# Side-chain swaps in a nanobody against a molybdopterin synthase subunit

The target is the molybdopterin synthase sulfur carrier subunit from Planctomycetia.

Target sequence: MATIFIPAQLRTLTAGIEQLEMDVHNVREVIDQLEQRFPGIRDRLCQQDQISPSLQISIDSVITSRGMIAKIQPNSEVHFIPAIAGG

Starting nanobody (numbered sequentially, as is the target): QVQLQESGGGLVQAGDSLRLSCTTSGSIFSYDVIGWFRQAPGEEREFGASIRKDGSVYYADSVKGRFTISRDNAKNTVYLQMNSLKAEDTAVYYCAAFSLKPRPGDPADNYWGQGTQVTVSS

Here is the predicted structure of the unmutated complex.
């Protein structure tokens, strides 16, 4: 199970949930499962079926530029991070 | 067939209080997070408040200080106490339960109620 961390600015969409576990293999699956649980969150995570330019994705503490196809391993930690903090 | 049932909605005046109840099955009540969302006509659904099994609470800024969420484990019920109600609080209020991880034997990661109408007149 991968652990998905929700950034503070999106937690009003996830009922205050800071992290949850998912059985996922790539970032697209993370976003699809988040949308199933929290309708409307895809519009905040994506633009035109790509990761929102306001966000970065970290997988196991490594920022990825691979977007939706970025692979996720079992027990990975996935963070959605503001791309320009303090901004 | 209904896994969560909201009750307690109605018509009240601005400044009044109202308490909503969300009664769940025992299996749904064991979910990690139970919360309240609301949807006004023509608007997107908006988060209001949530409570965890350990009693930790989280509030949207629009209701913080006026709404209080609580749980009664003996009755499998979550309450939303709404004080100092405003016309802007008029909406259908939905209760929902969320799992933080997949649950063996449960077919869904979340459940939603059918909603209860709250109308606040000035």
């Amino acid at each position: 199970m991968a652990t998905i961390f929700i950034p503070a600015q999106l937690r009003t969409l996830t009922a205050g949930i800071e992290q949850l576990e998912m059985d996922v293999h790539n970032v697209r699956e993370v976003i699809d499962q988040l949308e199933q649980r929290f309708p409307g969150i895809r519009d905040r995570l994506c633009q035109q079926d790509q990761i929102s330019p306001s966000l970065q994705i970290s997988i196991d503490s490594v920022i990825t530029s691979r977007g939706m196809i970025a692979k996720i391993q079992p027990n990975s930690e996935v963070h959605f991070i503001p791309a320009i903090a303090g901004g | 067939q209904v896994q969560l049932q909201e009750s307690g909605g109605g018509l009240v005046q601005a400044g009044d209080s109202l308490r909503l109840s969300c009664t769940t099955s025992g299996s749904i009540f064991s979910y990690d997070v139970i919360g309240w969302f609301r949807q006004a006509p023509g608007e997107e659904r908006e988060f209001g408040a949530s409570i965890r099994k350990d009693g930790s609470v989280y509030y949207a800024d629009s209701v913080k200080g006026r709404f209080t969420i609580s749980r009664d484990n003996a009755k499998n019920t979550v309450y939303l106490q709404m004080n100092s109600l405003k016309a802007e609080d008029t909406a259908v209020y939905y209760c929902a339960a969320f799992s933080l991880k997949p649950r063996p034997g449960d077919p869904a990661d979340n459940y939603w109620g059918q909603g209860t109408q709250v109308t606040v007149s000035s």

All structures and binding outcomes here come from computation, and none has been measured.

## Trial 1: L100K

L100K, in the nanobody's CDR3, is predicted to improve binding. Leucine touches target I17 and L20, whereas lysine keeps only the I17 contact; both make a main-chain hydrogen bond with target E21. Elsewhere, nanobody R52 gains a hydrogen bond to the backbone of target G16, and D109 a backbone hydrogen bond to target R37. Position 100 apparently does not need a hydrophobic side chain. The variant becomes the working design.

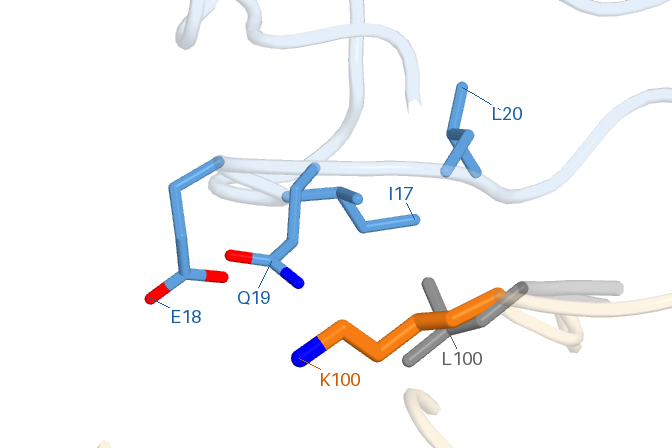
L100K beside target I17, E18, Q19 and L20, with the old side chain gray, the new one orange and target residues blue. In every panel, a dashed line is a polar contact in that particular model; the text follows the consensus of the predictions, so the two can differ.

## Trial 2: P104R

P104R leaves predicted binding essentially unchanged. Neither proline nor arginine makes a lasting target contact from this CDR3 position, so the added charge seems to have no partner. The working design keeps P104.

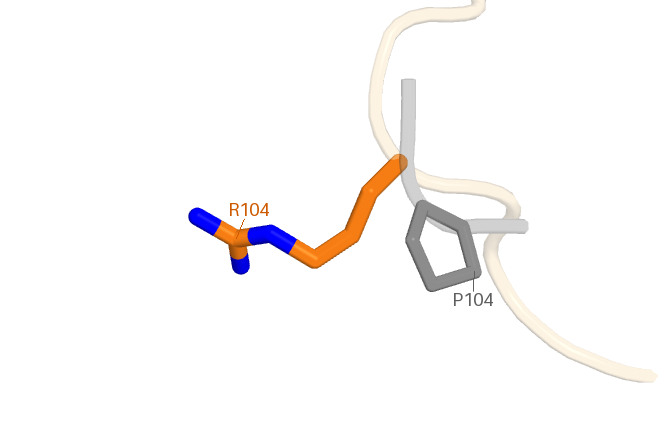
P104R, with no target residue near enough to be drawn.

## Trial 3: S50I/Y58N

The CDR2 pair S50I/Y58N is strongly disfavored by the calculation, which finds no reliable binding arrangement. In the working design, S50 hydrogen-bonds to the backbone of target A15, and Y58 rests against target G16. Isoleucine lacks the serine's hydroxyl and asparagine lacks the tyrosine's ring, so either could loosen the hold on this target loop. Neither is kept.

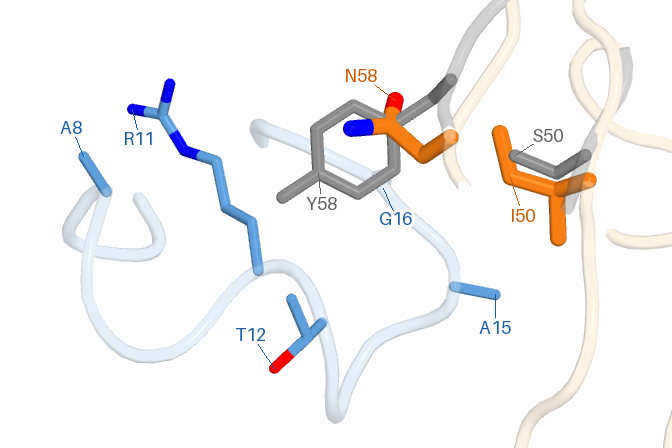
S50I and Y58N near target A8, R11, T12, A15 and G16.

## Trial 4: R52T/Y58F/P102I

R52T/Y58F/P102I is superior by the score. In CDR2, T52 gives up the arginine's hydrogen bond to target G16 and its salt bridge with target E18, but F58 extends the ring's contact from G16 to the target's helical R11 and T12. In CDR3, P102 touches target M1, whereas I102 forms a main-chain hydrogen bond with target E21 and meets target M22 and R37. Unlike proline, isoleucine has a backbone NH available for pairing with a strand.

These gains plausibly outweigh the losses, which include nanobody F98's contact with target I17 and S99's hydrogen bond to target R37. No single swap can be credited, and all three enter the working design.

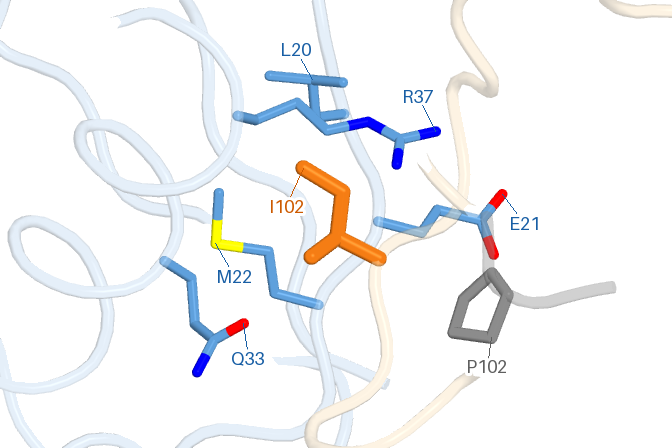
P102I near target L20, E21, M22, Q33 and R37, with the old binder laid onto the new pose.

## Trial 5: V33F/K101H/P104Y

V33F/K101H/P104Y is predicted to impair binding severely. F33, in CDR1, still touches target I17. In CDR3, H101 stays against target E21 and adds a hydrogen bond to it, while Y104 meets target D23 as the proline now does. Nanobody F98 loses contact with target A15. Crowding by the new ring at 33, or weaker attraction to E21, could contribute, but the contacts do not explain so large a drop. The working design stands.

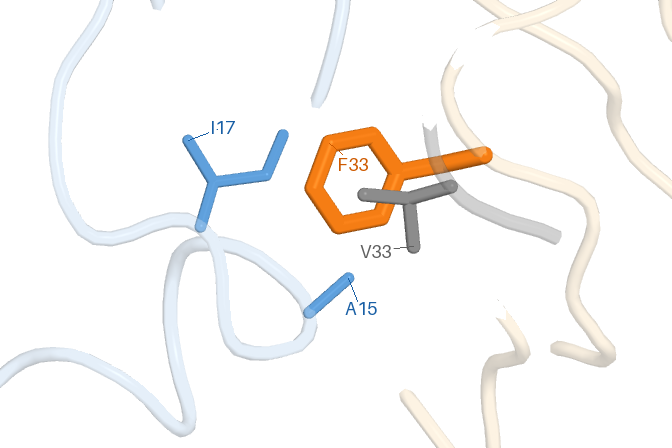
V33F beside target A15 and I17.

## Trial 6: S50L

On its own, S50L is far inferior by the score and yields no dependable model of the complex. Leucine cannot reproduce the serine's hydrogen bond to the backbone of target A15, and it needs more room. This suggests that a small, polar residue matters at this CDR2 position, and S50 stays.

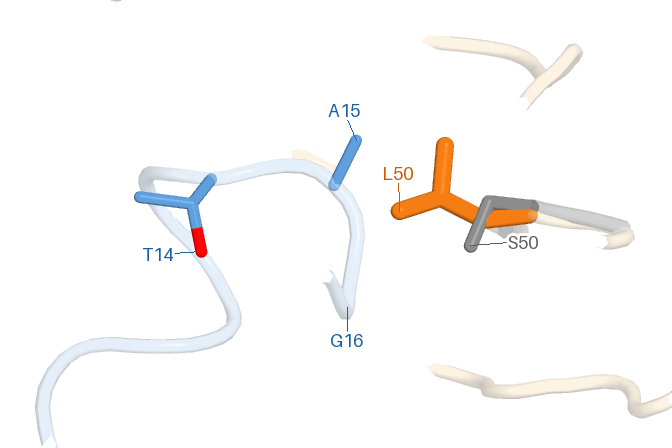
S50L near target T14, A15 and G16, with the variant laid onto the earlier design's pose.

## Trial 7: V33W/F58E/P104Y

The calculation heavily disfavors V33W/F58E/P104Y and cannot place the nanobody with any certainty. Tryptophan replaces a compact valine against target I17, glutamate removes the ring lying on target R11, T12 and G16, and tyrosine adds bulk beside target D23. Crowding and lost aromatic contact are both plausible causes. The working design is unchanged.

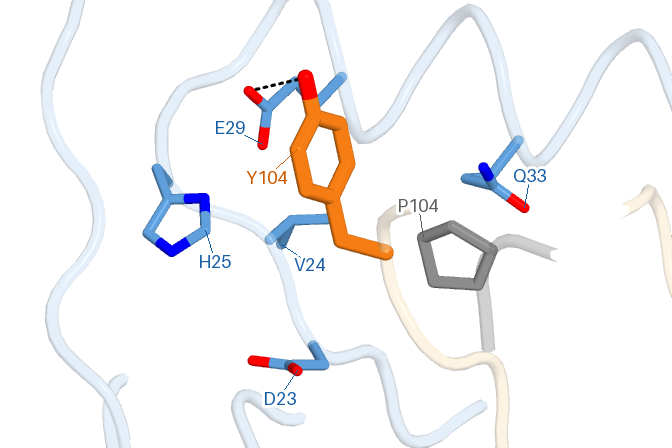
P104Y near target D23, V24, H25, E29 and Q33.

## Trial 8: F58R/F98N/S99G

Predicted binding is greatly impaired by F58R/F98N/S99G, and no trustworthy pose emerges. The swaps remove the CDR2 ring against target R11, T12 and G16 and the CDR3 ring against target A15 and F38, which probably costs much nonpolar contact. S99 only grazes target L20, though glycine could make CDR3 more flexible. All three are discarded.

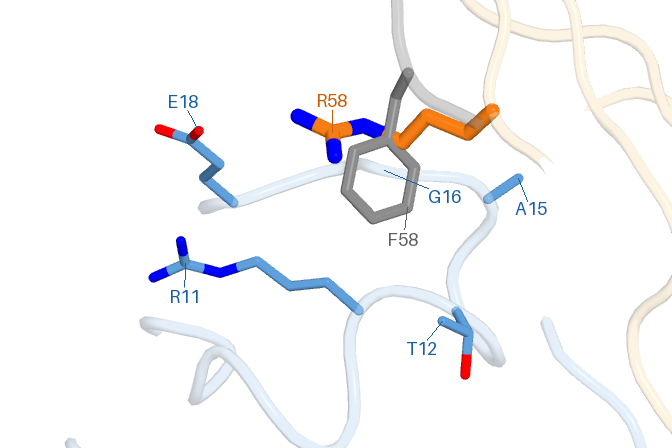
F58R near target R11, T12, A15, G16 and E18.

## Trial 9: S50L/F58Y/F98N

S50L/F58Y/F98N is also much inferior by the score, with the binding mode unresolved. Position 58 returns to its original tyrosine, while the hydroxyl bonded to target A15 and the ring against target A15 and F38 both disappear. Since S50L alone has a similar effect, the result says little about the other two swaps. None is adopted.

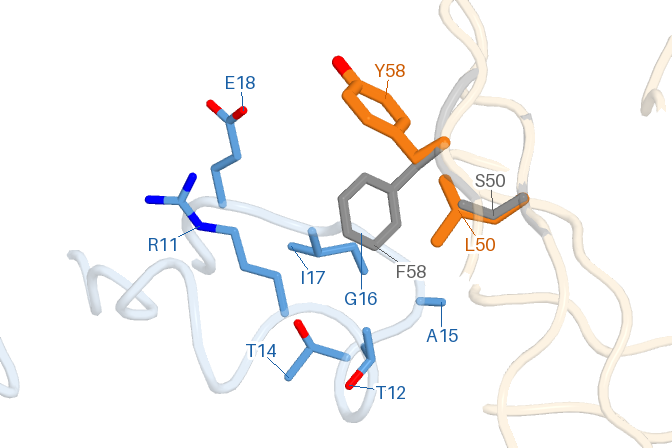
F58Y and S50L near target R11, T12 and T14 through E18, with the variant laid onto the earlier design's pose.

## Trial 10: S50K/S99Y/R103K

With S50K/S99Y/R103K, binding is predicted to be badly impaired, and the docking is uncertain. A long, charged lysine replaces the serine next to target A15, consistent with that site having little room. The CDR3 swaps, which add a ring near target L20 and shorten the side chain touching target M1, cannot be judged separately. The working design stays as it is.

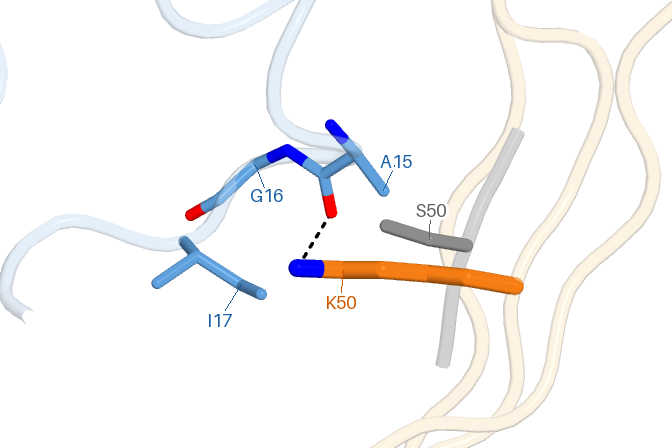
S50K beside target A15, G16 and I17.

## Trial 11: K100T/P104R

K100T/P104R is favored by the calculation. T100 preserves the lysine's contact with target I17 and main-chain bond with target E21. Where proline merely touches target D23, R104 forms salt bridges with target D23 and E29 and hydrogen-bonds to target H25 and the D23 backbone. Nanobody P107 also gains a backbone hydrogen bond to target R37.

The arginine that finds no partner in trial 2 now reaches an acidic patch, perhaps because the trial 4 swaps have repositioned CDR3. Threonine, which suits extended backbones, may also contribute. Both join the working design.

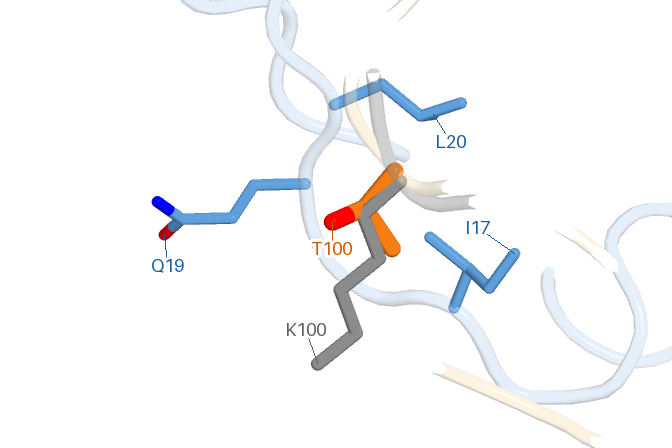
K100T beside target I17, Q19 and L20.

## Trial 12: I102V/A108S/N110Q

Three CDR3 swaps, I102V/A108S/N110Q, are together predicted to improve binding. V102 keeps the main-chain bond with target E21 and the contact with target R37, but gives up the isoleucine's contacts with target L20, M22, D23 and Q33. S108 loses the alanine's contact with target Q36, while Q110 bonds to the R37 backbone as asparagine does.

Elsewhere, nanobody D109 gains a salt bridge with target R37, and F98 regains target I17. The R104 salt bridge with target D23, the P107 bond to R37 and the S50 packing against target A15 are lost. With so mixed an exchange, the contacts do not clearly explain the gain. The variant becomes the working design.

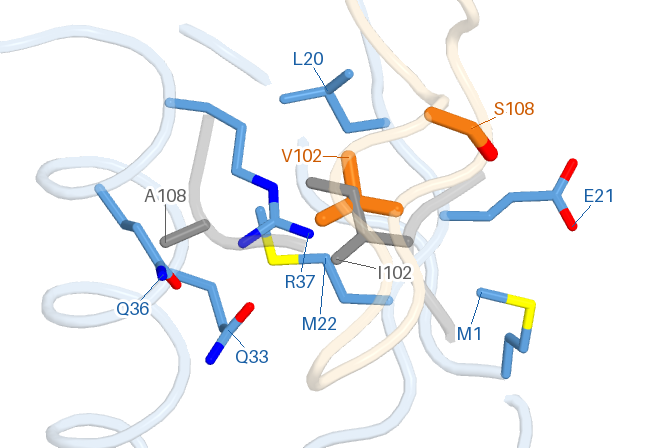
I102V and A108S near target M1, L20, E21, M22, Q33, Q36 and R37.

## Trial 13: F58N/V102I/Q110A

F58N/V102I/Q110A is disfavored by a wide margin in the calculation. N58 touches target G16 but loses target R11 and T12, and A110 loses the hydrogen bond to the target R37 backbone. Nanobody K101 also loses its salt bridge with target E21, and nanobody E44 lies near the like charge of target D43. I102 recovers target M22, D23 and Q33 and appears in earlier working designs, so the other swaps are likelier causes. None is retained.

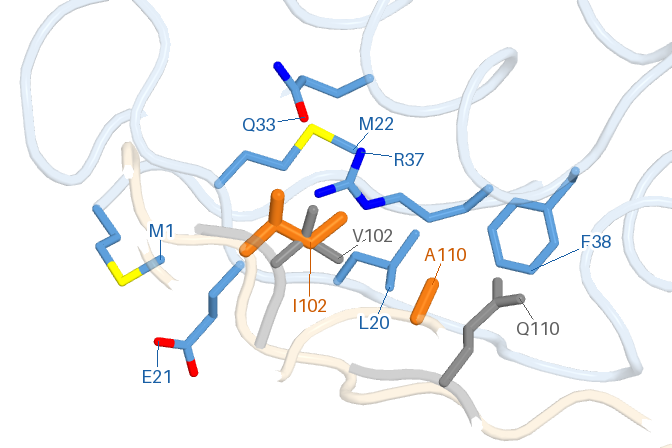
V102I and Q110A near target M1, L20, E21, M22, Q33, R37 and F38.

## Trial 14: F58N/K101R

By the score, F58N/K101R is greatly inferior. R101 maintains the lysine's salt bridge with target E21, whereas N58 again loses target R11 and T12. The missing ring is the more probable explanation, although F58N is not tested alone. The working design keeps F58 and K101.

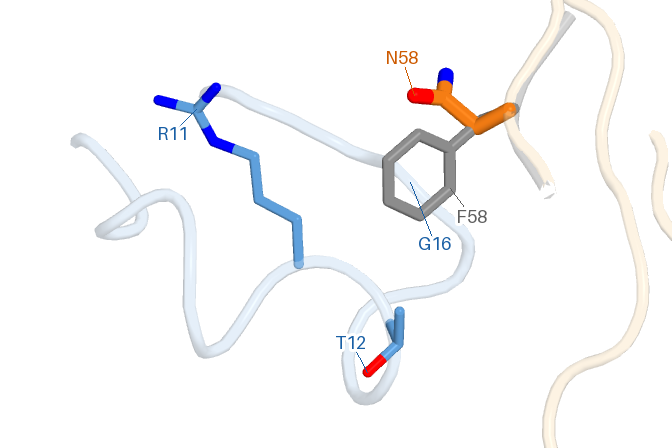
F58N beside target R11, T12 and G16.

## Trial 15: T100Q/D109Y/Q110W

T100Q/D109Y/Q110W is predicted to impair binding sharply. Q100 hydrogen-bonds to the backbone of target Q19 and E21 and touches target L20, and W110 reaches target A15 and F38. However, Y109 cannot form the aspartate's salt bridge with target R37, and the nanobody shifts: its framework F37 and CDR3 F98 lose target A15, and F58 loses target T12. The larger side chains seem to make new contacts at the expense of established ones. They are not carried forward.

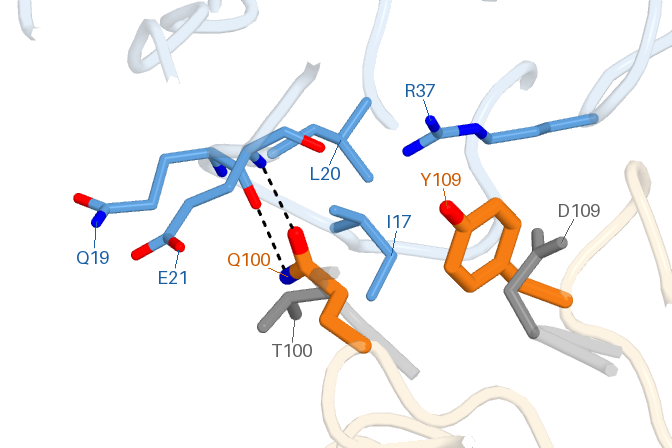
T100Q and D109Y near target I17, Q19, L20, E21 and R37.

## Trial 16: F58N/S99G/D106E

The calculation strongly disfavors F58N/S99G/D106E and settles on no credible pose. The ring against target R11, T12 and G16 is again missing. Glycine near target L20 may loosen CDR3, and a longer side chain at 106 may disturb that residue's backbone bond to target R37. These effects cannot be separated, and the working design is unchanged.

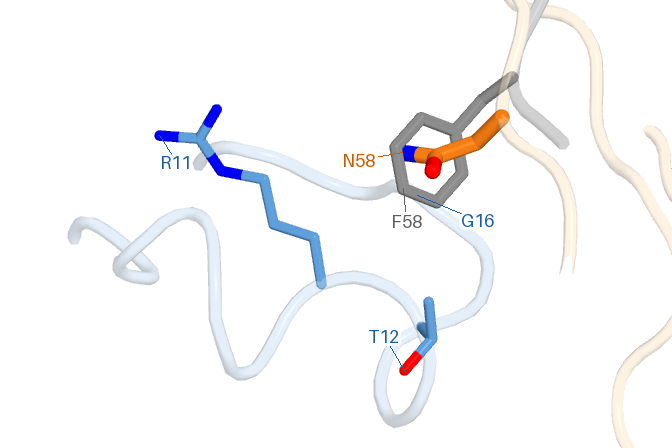
F58N near target R11, T12 and G16.

## The final design

The best design is that of trial 12, which differs from the start by R52T/Y58F/L100T/P102V/P104R/A108S/N110Q. It is far superior to the start by the score, and its interface is predicted with confidence.

Final sequence: QVQLQESGGGLVQAGDSLRLSCTTSGSIFSYDVIGWFRQAPGEEREFGASITKDGSVFYADSVKGRFTISRDNAKNTVYLQMNSLKAEDTAVYYCAAFSTKVRRGDPSDQYWGQGTQVTVSS

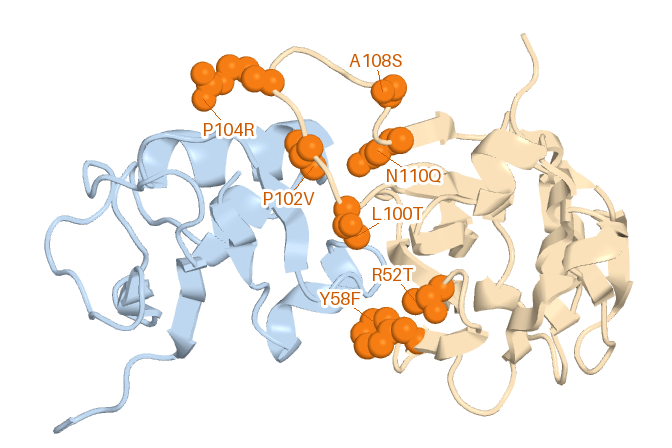
The final complex, with the target pale blue, the nanobody pale orange and the side chains that differ from the start as orange spheres.

## What the target wants from a binder

Around target R11 to I17, the predictions favor a close, largely nonpolar fit, supplied by nanobody V33, F37, F47, F58 and F98. The clearest requirement is at position 50, where a small serine bonds to the backbone of target A15. Position 58 appears to need an aromatic ring.

Along the target strand, the favored design pairs the main chain of nanobody positions 100 and 102 with target E21. Several side chains serve at 100, and valine or isoleucine suits 102. Charges complement their surroundings: nanobody K101 meets target E21, R104 meets target E29, and D109 meets target R37, which also hydrogen-bonds with nanobody R103, D106 and Q110.

The predictions argue against enlarging position 50. They also disfavor nonaromatic residues at 58 or 98 and bulky rings at 33, 104, 109 or 110, although that evidence comes only from combined swaps.